Tuning a nanobody against Cas2

The target is the CRISPR-associated endoribonuclease Cas2 from Actinomycetota.

Target sequence: MARRRYLLAYDIRDERRLRAVANCVEGYGHRMQYSVFICDLSPAELVFLRTDIDQLICHSEDSIMLIDLGSSDNPSGIVFLGRHQRLPDRGATII

Starting nanobody, numbered sequentially along the chain: EVQLVESGGGLVQPGGSLRLSCTASGMISDIVIMGWYRQAPGNQRELAATISKYGSTLYADSVKGRFTISRDKNTVYLQMNSLKPEDTAVYYCHLWGKTSSGSREDYWGQGTQVTVSS

Predicted complex (target, then binder):
């Protein structure tokens, strides 16, 4: 299964829901900023992430942004200014 | 280090039922997805049913309404009802999760044979 890299950002308006969403996304991705993650996901894993988040958020108050950053073979055009987290290594998907 | 042990396969007549189980053991800190893939002779391994730790499920179209996946901690179950000859395959337990090192890995069971034949 080929995995693609996604950027996930969220704005959750309730502290209890915020913790639940953060815990959920931690299973799927690597935290880059307080509410910004990099997730390397197969198509099935992306479906699960979207479905799990959908169950946790309040659709009228909360927002999620998910951006396809491309396959593992393409370098991302991500630029960091100031303090930042290191991008996760993509190599763990080979077996 | 991480092991998946499947059970519950066998021979059954068309229309019959089987229940597969798979238990994960070893050093894994977060089991995100568990499920079942199947491979018939001459075919590629395909998803049958998977479940997230939050209870979200995904089924192949060919098994919807007949198969039910469920999970209790480190064990995943597949209830297979109304079995058809085309369900004949080796069923592999699959786990995607985070190890103590923080990396995400795929783990596979040995496979269990399911045969549906009159």
């Amino acid at each position: 299964m080929a995995r693609r890299r996604y950027l996930l950002a969220y704005d959750i308006r309730d502290e209890r829901r915020l913790r639940a969403v953060a815990n959920c996304v931690e299973g799927y991705g690597h935290r880059m900023q307080y509410s910004v993650f990099i997730c390397d996901l197969s198509p099935a894993e992306l479906v699960f992430l979207r479905t799990d988040i959908d169950q946790l958020i309040c659709h009228s108050e909360d927002s999620i942004m998910l951006i396809d950053l491309g396959s593992s073979d393409n370098p991302s055009g991500i630029v960091f200014l100031g303090r930042h987290q290191r991008l996760p290594d993509r190599g763990a998907t080979i077996i | 280090e991480v092991q998946l042990v499947e059970s519950g396969g066998g021979l059954v007549q068309p229309g019959g039922s089987l229940r597969l189980s798979c238990t994960a053991s070893g050093m894994i800190s977060d089991i995100v997805i568990m499920g079942w893939y199947r491979q018939a002779p001459g075919n590629q391994r395909e998803l049958a049913a998977t479940i997230s730790k939050y209870g979200s499920t995904l089924y192949a179209d060919s098994v919807k309404g007949r198969f039910t996946i469920s999970r209790d901690k480190n064990t995943v179950y597949l209830q297979m009802n109304s079995l058809k000859p085309e369900d004949t395959a080796v069923y592999y337990c699959h786990l995607w999760g985070k190890t103590s090192s923080g990396s995400r890995e795929d783990y596979w069971g040995q496979g269990t044979q399911v045969t549906v034949s009159s």

Every structure and binding outcome here is a computed prediction, with no assay behind it.

What happens when isoleucine 33 in the nanobody's CDR1 is mutated to phenylalanine?

Prediction: The candidate is a far poorer predicted binder. Ile33 rests against Glu45 and Phe48 on a target helix, and with phenylalanine no reliable complex emerges. The ring may be too bulky for this spot, so isoleucine stays.

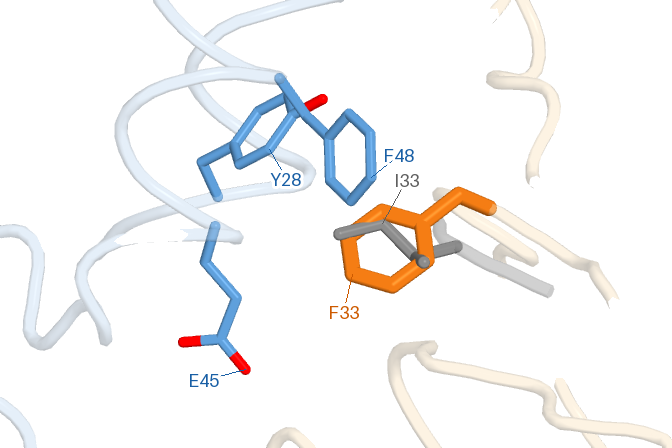
Isoleucine 33 to phenylalanine near target Tyr28, Glu45 and Phe48, with the old side chain gray, the new one orange and target residues blue. Throughout, dashed lines are the polar contacts of just the one model drawn; only those that persist from model to model count as bonds in the text.

How does arginine 104 to phenylalanine, in CDR3, fare?

Prediction: Predicted binding is about level. Arg104 hydrogen-bonds to the target backbone at Glu26, Gly27 and Gly29, where a helix ends in a loop. Phenylalanine instead lies across target Gly27 through His30, so packing seems to make up for the lost bonds. The working design, still the starting sequence, keeps arginine.

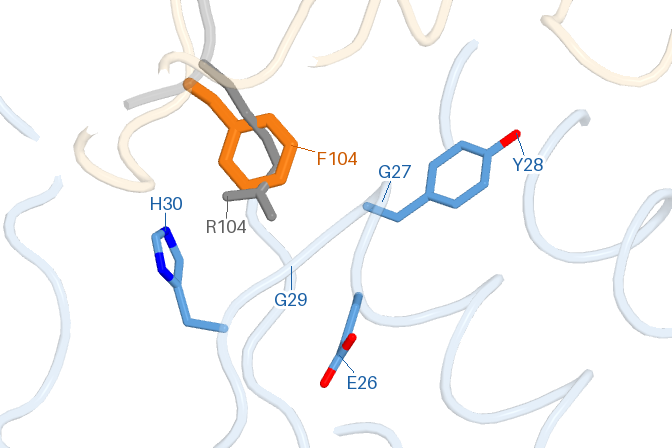
Arginine 104 to phenylalanine beside target Glu26 through His30.

What if CDR2 takes serine 52 to histidine, serine 56 to leucine and leucine 58 to isoleucine?

Prediction: The candidate comes out far behind in the prediction, and its placement is uncertain. All three original residues touch target Phe48, and both serines hydrogen-bond to target Asp52. Larger replacements could crowd this helix, though no single mutation can be blamed. None is kept.

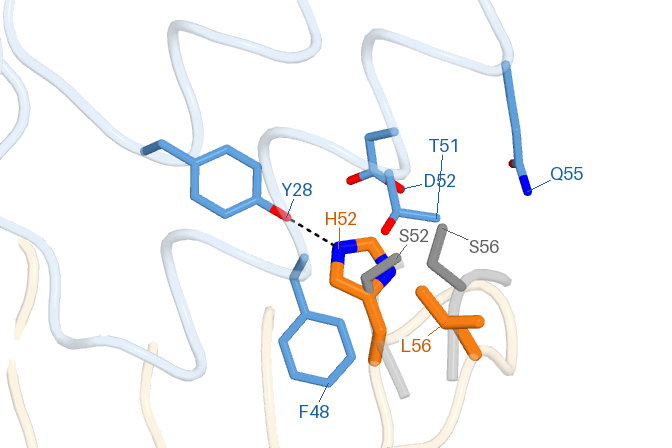
Serine 52 to histidine and serine 56 to leucine near target Phe48, Asp52 and Gln55.

And serine 52 to arginine on its own?

Prediction: This is predicted to diminish binding sharply and is discarded. Arginine could in principle pair with target Asp52, but the model finds no convincing arrangement. Serine probably suits the site by offering a hydroxyl while taking little room beside target Phe48.

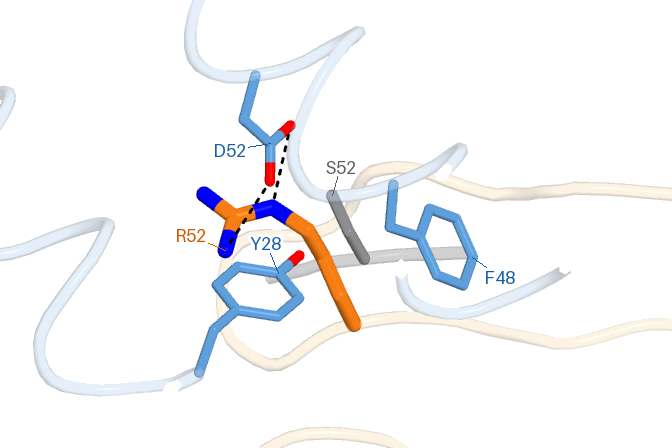
Serine 52 to arginine near target Tyr28, Phe48 and Asp52.

What comes of valine 32 to asparagine, isoleucine 33 to valine and serine 56 to proline?

Prediction: The candidate roughly ties in the prediction and is not adopted. Asn32 gains a hydrogen bond to the target's Gly27 backbone but loses touch with its Tyr28. Val33 still meets target Phe48 but no longer Glu45. Pro56 keeps serine's packing without its bonds to target Asp52 and Gln55. New contacts from the nanobody framework to target Met1 may offset these losses.

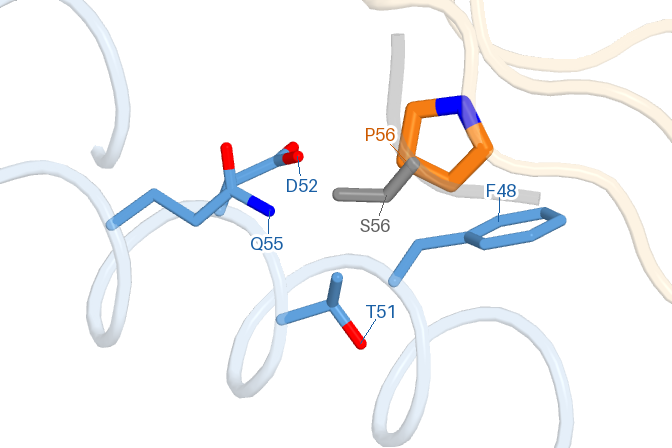
Serine 56 to proline beside target Phe48, Thr51, Asp52 and Gln55.

How about leucine 58 to alanine in CDR2, with tryptophan 96 to phenylalanine and aspartate 106 to phenylalanine in CDR3?

Prediction: The result is a much poorer predicted binder, with no dependable structure. Leu58 covers target Ala44 and Phe48, Trp96 sits against target Arg3, Tyr28 and Glu45, and Asp106 forms a salt bridge with that arginine. Shrinking both packing residues may cost too much surface, but the effects cannot be separated. The originals stay.

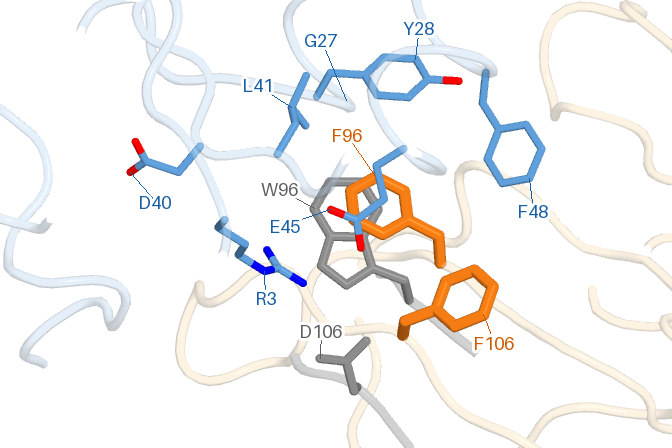
Tryptophan 96 and aspartate 106, each to phenylalanine, near target Arg3, Tyr28 and Glu45.

What does arginine 104 to alanine do?

Prediction: It leaves predicted binding essentially unchanged. Alanine only grazes target Gly27, while the nanobody's Lys98 picks up a hydrogen bond to the target's Gly29 backbone. The lysine may be covering for arginine, which remains in the working design.

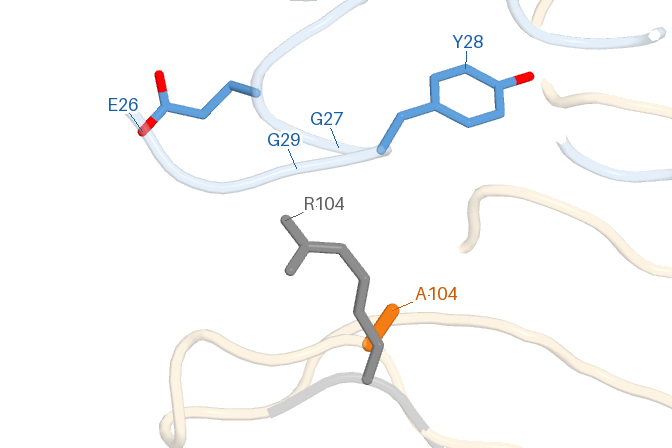
Arginine 104 to alanine beside target Glu26 through Gly29.

Where does aspartate 106 to serine leave the nanobody?

Prediction: The candidate holds even in the prediction. Serine makes no lasting contact, giving up the salt bridge to target Arg3 but also removing a negative charge near target Glu45. Attraction and repulsion may roughly cancel here. Aspartate is retained.

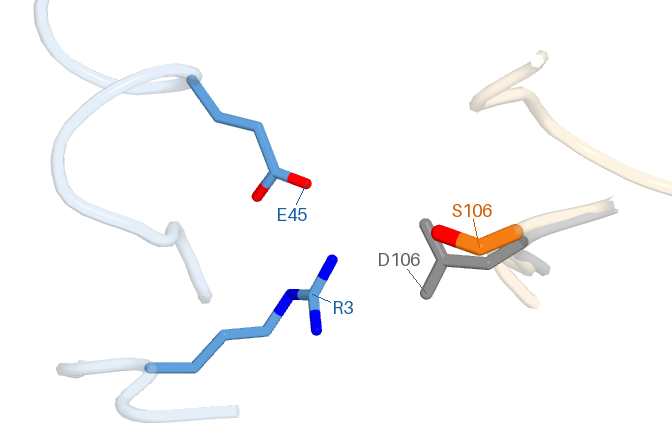
Aspartate 106 to serine near target Arg3 and Glu45.

What about tyrosine 54 to histidine in CDR2?

Prediction: Predicted binding is much the same. Histidine still lies against Cys24 and Asp52, on separate target helices, but lacks tyrosine's hydrogen bond to the Cys24 backbone. That bond appears dispensable, though Tyr54 stays.

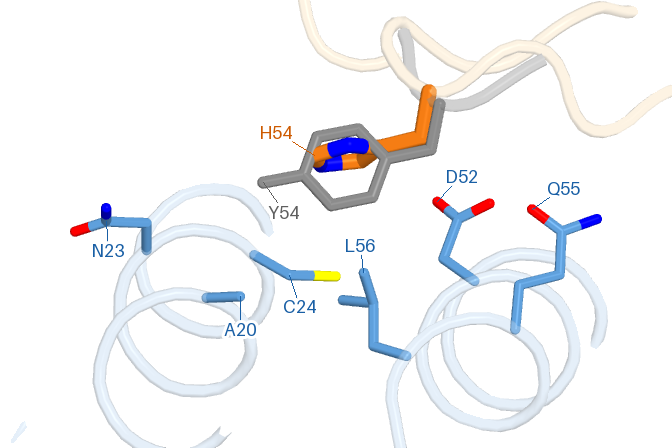
Tyrosine 54 to histidine near target Cys24, Asp52 and Leu56.

How does serine 56 to asparagine compare?

Prediction: It is predicted to boost binding, and this candidate becomes the working design. Like serine, asparagine leans on target Phe48 and Thr51 and hydrogen-bonds to target Asp52 and Gln55. The unchanged partners do not explain the gain, although the longer amide might reach them with better geometry.

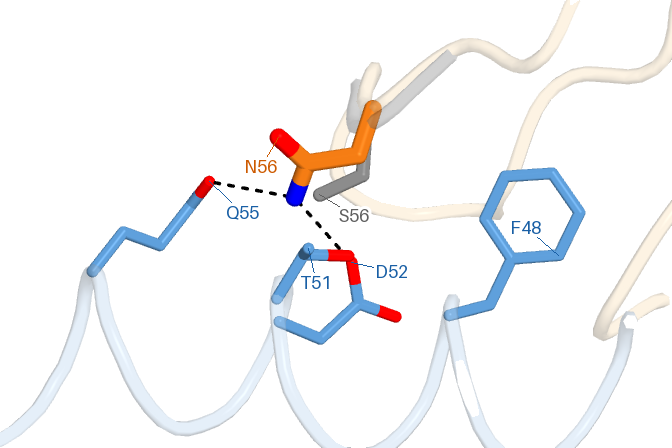
Serine 56 to asparagine beside target Phe48, Thr51, Asp52 and Gln55.

With Asn56 in place, what does arginine 104 to glutamate bring?

Prediction: The candidate is neither a better nor a poorer predicted binder. Glutamate trades arginine's backbone bonds for a hydrogen bond to target His30, and the nanobody's Lys98 again reaches the target's Gly29 backbone. Position 104 seems to accept either charge, and arginine stays.

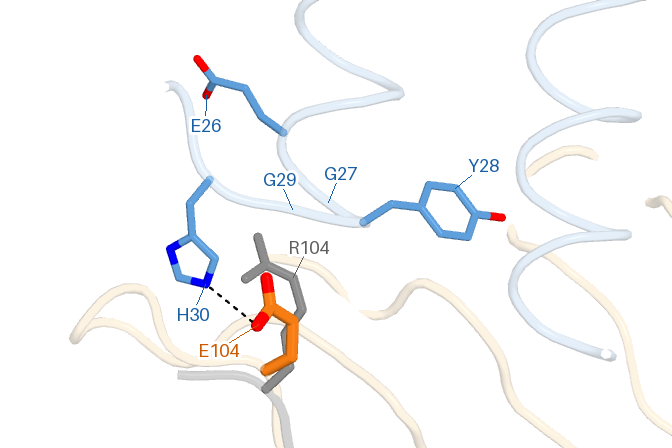
Arginine 104 to glutamate beside target Glu26 through His30.

What if CDR3 combines lysine 98 to leucine, serine 103 to arginine and arginine 104 to phenylalanine?

Prediction: This set comes out behind in the prediction and is dropped. Arg103 adds a salt bridge to target Asp89, and Phe104 covers target Gly27 through His30. Leu98, however, loses lysine's hydrogen bond to the target's Glu26 backbone. Removing Lys98 and Arg104 together may leave the carbonyls at this helix end without a donor.

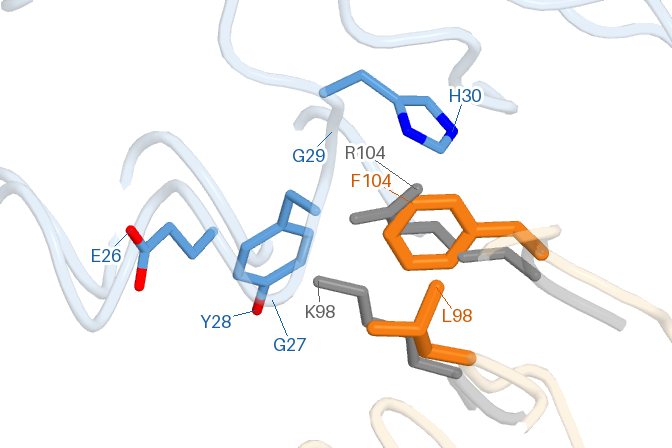
Lysine 98 to leucine and arginine 104 to phenylalanine near target Glu26 through His30.

Does aspartate 106 to glutamate change anything?

Prediction: The predicted effect is negligible. The longer acid keeps both the salt bridge to target Arg3 and the unfavorable closeness to target Glu45, so the balance of charges presumably persists. The working design keeps aspartate.

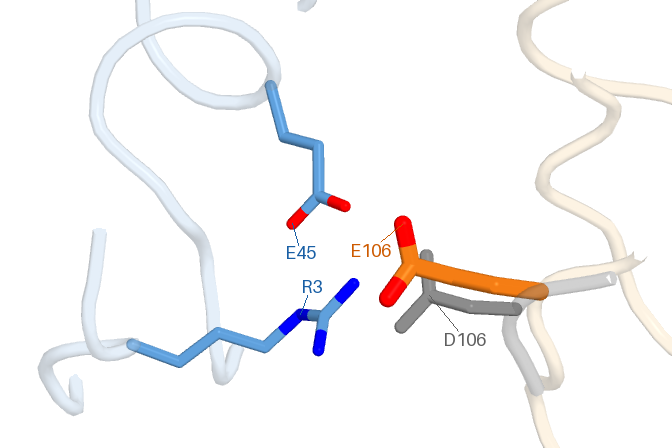
Aspartate 106 to glutamate near target Arg3 and Glu45.

What follows from asparagine 56 to serine, lysine 98 to leucine and arginine 104 to tyrosine?

Prediction: Together they are predicted to diminish binding greatly, and no trustworthy complex forms. The candidate undoes the earlier gain at position 56 and again removes both basic side chains that bond to the target's Glu26 backbone. These costs may add up, while tyrosine's share is unknown. Nothing is carried forward.

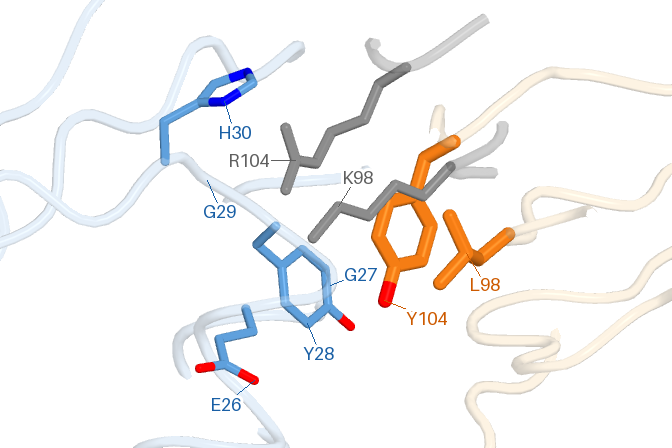
Lysine 98 to leucine and arginine 104 to tyrosine near target Glu26 through His30.

How do aspartate 30 to arginine and valine 32 to threonine in CDR1 fare alongside arginine 104 to phenylalanine?

Prediction: The candidate comes out ahead in the prediction, and all three mutations join the working design. Asp30 only brushes target Gly27, whereas Arg30 hydrogen-bonds to the side chain and backbone of target Asn23 and rests on Glu26. Thr32, shaped much like valine, keeps the packing on target Gly27 and Tyr28 and adds a bond to the Gly27 backbone.

Phe104 covers target Gly27 through His30, while the nanobody's Lys98 gains a salt bridge to target Glu26 and a bond to the Gly29 backbone. Phenylalanine alone was neutral in the starting design, which hints at a role for CDR1, but neither mutation there is tested separately.

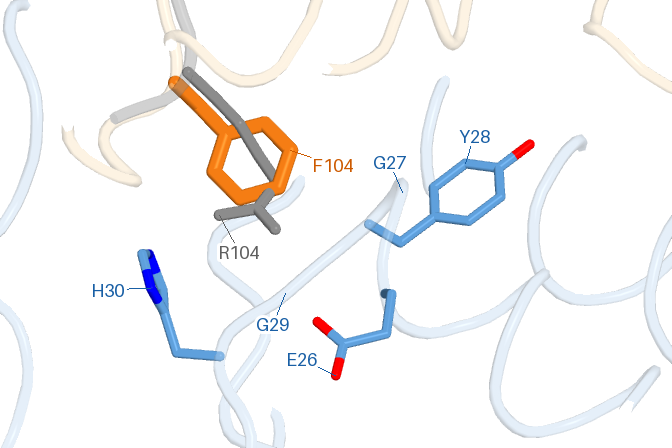
Arginine 104 to phenylalanine against target Glu26 through His30.

On this new background, what does tyrosine 54 to leucine do?

Prediction: Predicted binding hardly moves. Leucine keeps tyrosine's contacts with target Asp52 and Leu56 but loses those with Cys24 and Gln55. As with histidine, partly filling this space seems sufficient. Tyrosine stays.

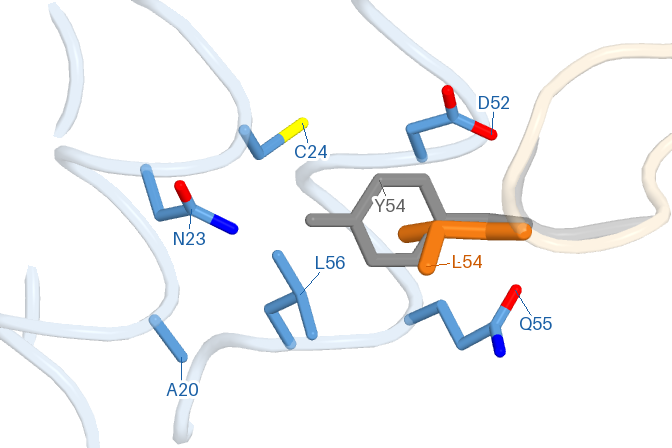
Tyrosine 54 to leucine near target Cys24, Asp52 and Leu56.

What about tyrosine 54 to serine, asparagine 56 to tyrosine and tryptophan 96 to lysine?

Prediction: This is a poorer predicted binder and is set aside. Ser54 hydrogen-bonds to target Asp52 but gives up tyrosine's packing, and Tyr56 loses asparagine's bonds to target Asp52 and Gln55. Lys96 forms a salt bridge with target Glu45 and bonds to the Tyr28 backbone, yet brings positive charge near target Arg3. The new polar contacts apparently fall short of replacing what is lost, including tryptophan's broad surface.

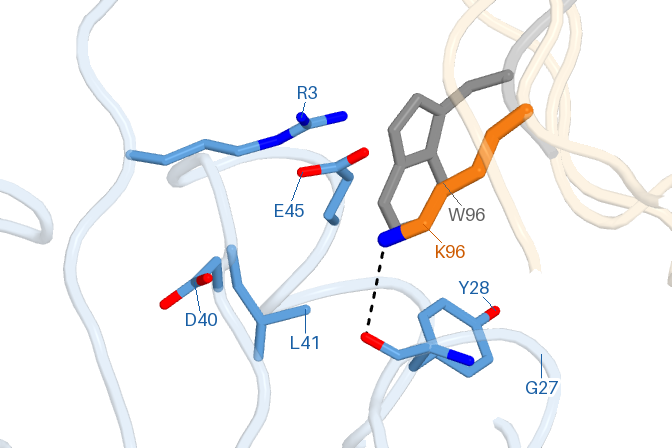
Tryptophan 96 to lysine among target Arg3, Tyr28, Leu41 and Glu45.

And leucine 58 to arginine, glycine 102 to arginine and aspartate 106 to leucine?

Prediction: The combination is predicted to diminish binding and is not kept. Leu58 covers target Ala44, Val47 and Phe48, while arginine reaches only Phe48. Arg102, like glycine, merely skims target His30, and Leu106 loses the salt bridge to target Arg3. Since serine at 106 was tolerated, a charge on the nonpolar patch at 58 is a plausible cause, though unconfirmed.

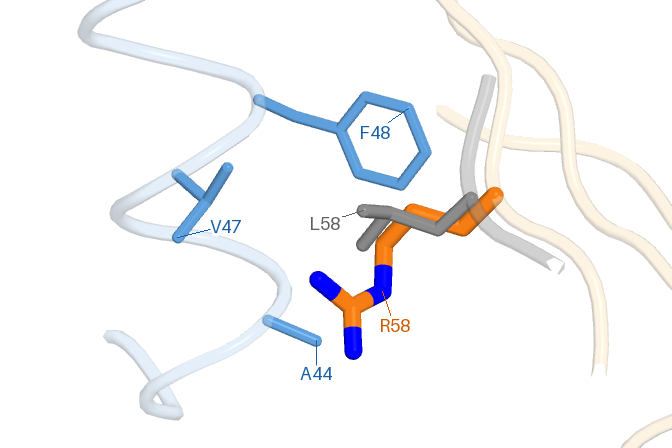
Leucine 58 to arginine beside target Ala44, Val47 and Phe48.

The best design overall carries aspartate 30 to arginine, valine 32 to threonine, serine 56 to asparagine and arginine 104 to phenylalanine. It is a far better predicted binder than the starting nanobody, and its interface is modelled with confidence.

Final sequence: EVQLVESGGGLVQPGGSLRLSCTASGMISRITIMGWYRQAPGNQRELAATISKYGNTLYADSVKGRFTISRDKNTVYLQMNSLKPEDTAVYYCHLWGKTSSGSFEDYWGQGTQVTVSS

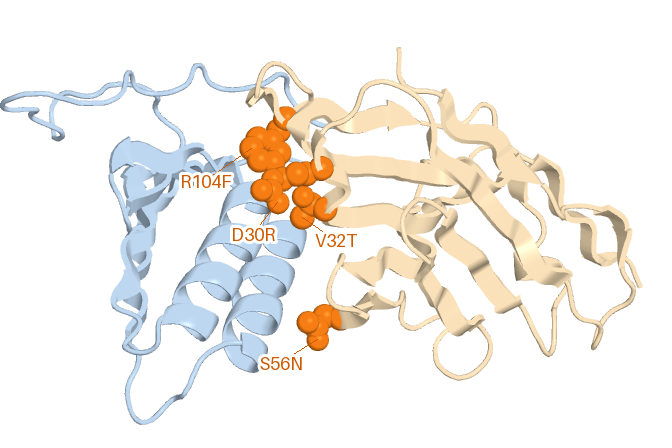
The whole final complex, with the target pale blue, the nanobody pale orange and side chains that differ from the start as orange spheres.

So what does this target want? Around its Phe48, the predictions favor modestly sized side chains: the nanobody's Ile33, Thr50 and Leu58 for packing, a small polar Ser52 for target Asp52, and Asn56 for target Asp52 and Gln55. Trp96 adds a broad aromatic surface against target Tyr28, Leu41 and Glu45.

Along target Asn23 to Gly29, the predictions favor hydrogen-bond donors, supplied by the nanobody's Arg30, Thr32 and Lys98, with Phe104 packed alongside. Positions 54, 104 and 106 look more forgiving, since every single mutation tried there leaves predicted binding about level.

The clearest things to avoid are phenylalanine at 33 and arginine at 52. Replacing Leu58 or Trp96, or removing Lys98 and Arg104 together, also accompanies poorer predictions, although that evidence comes only from candidates with several mutations.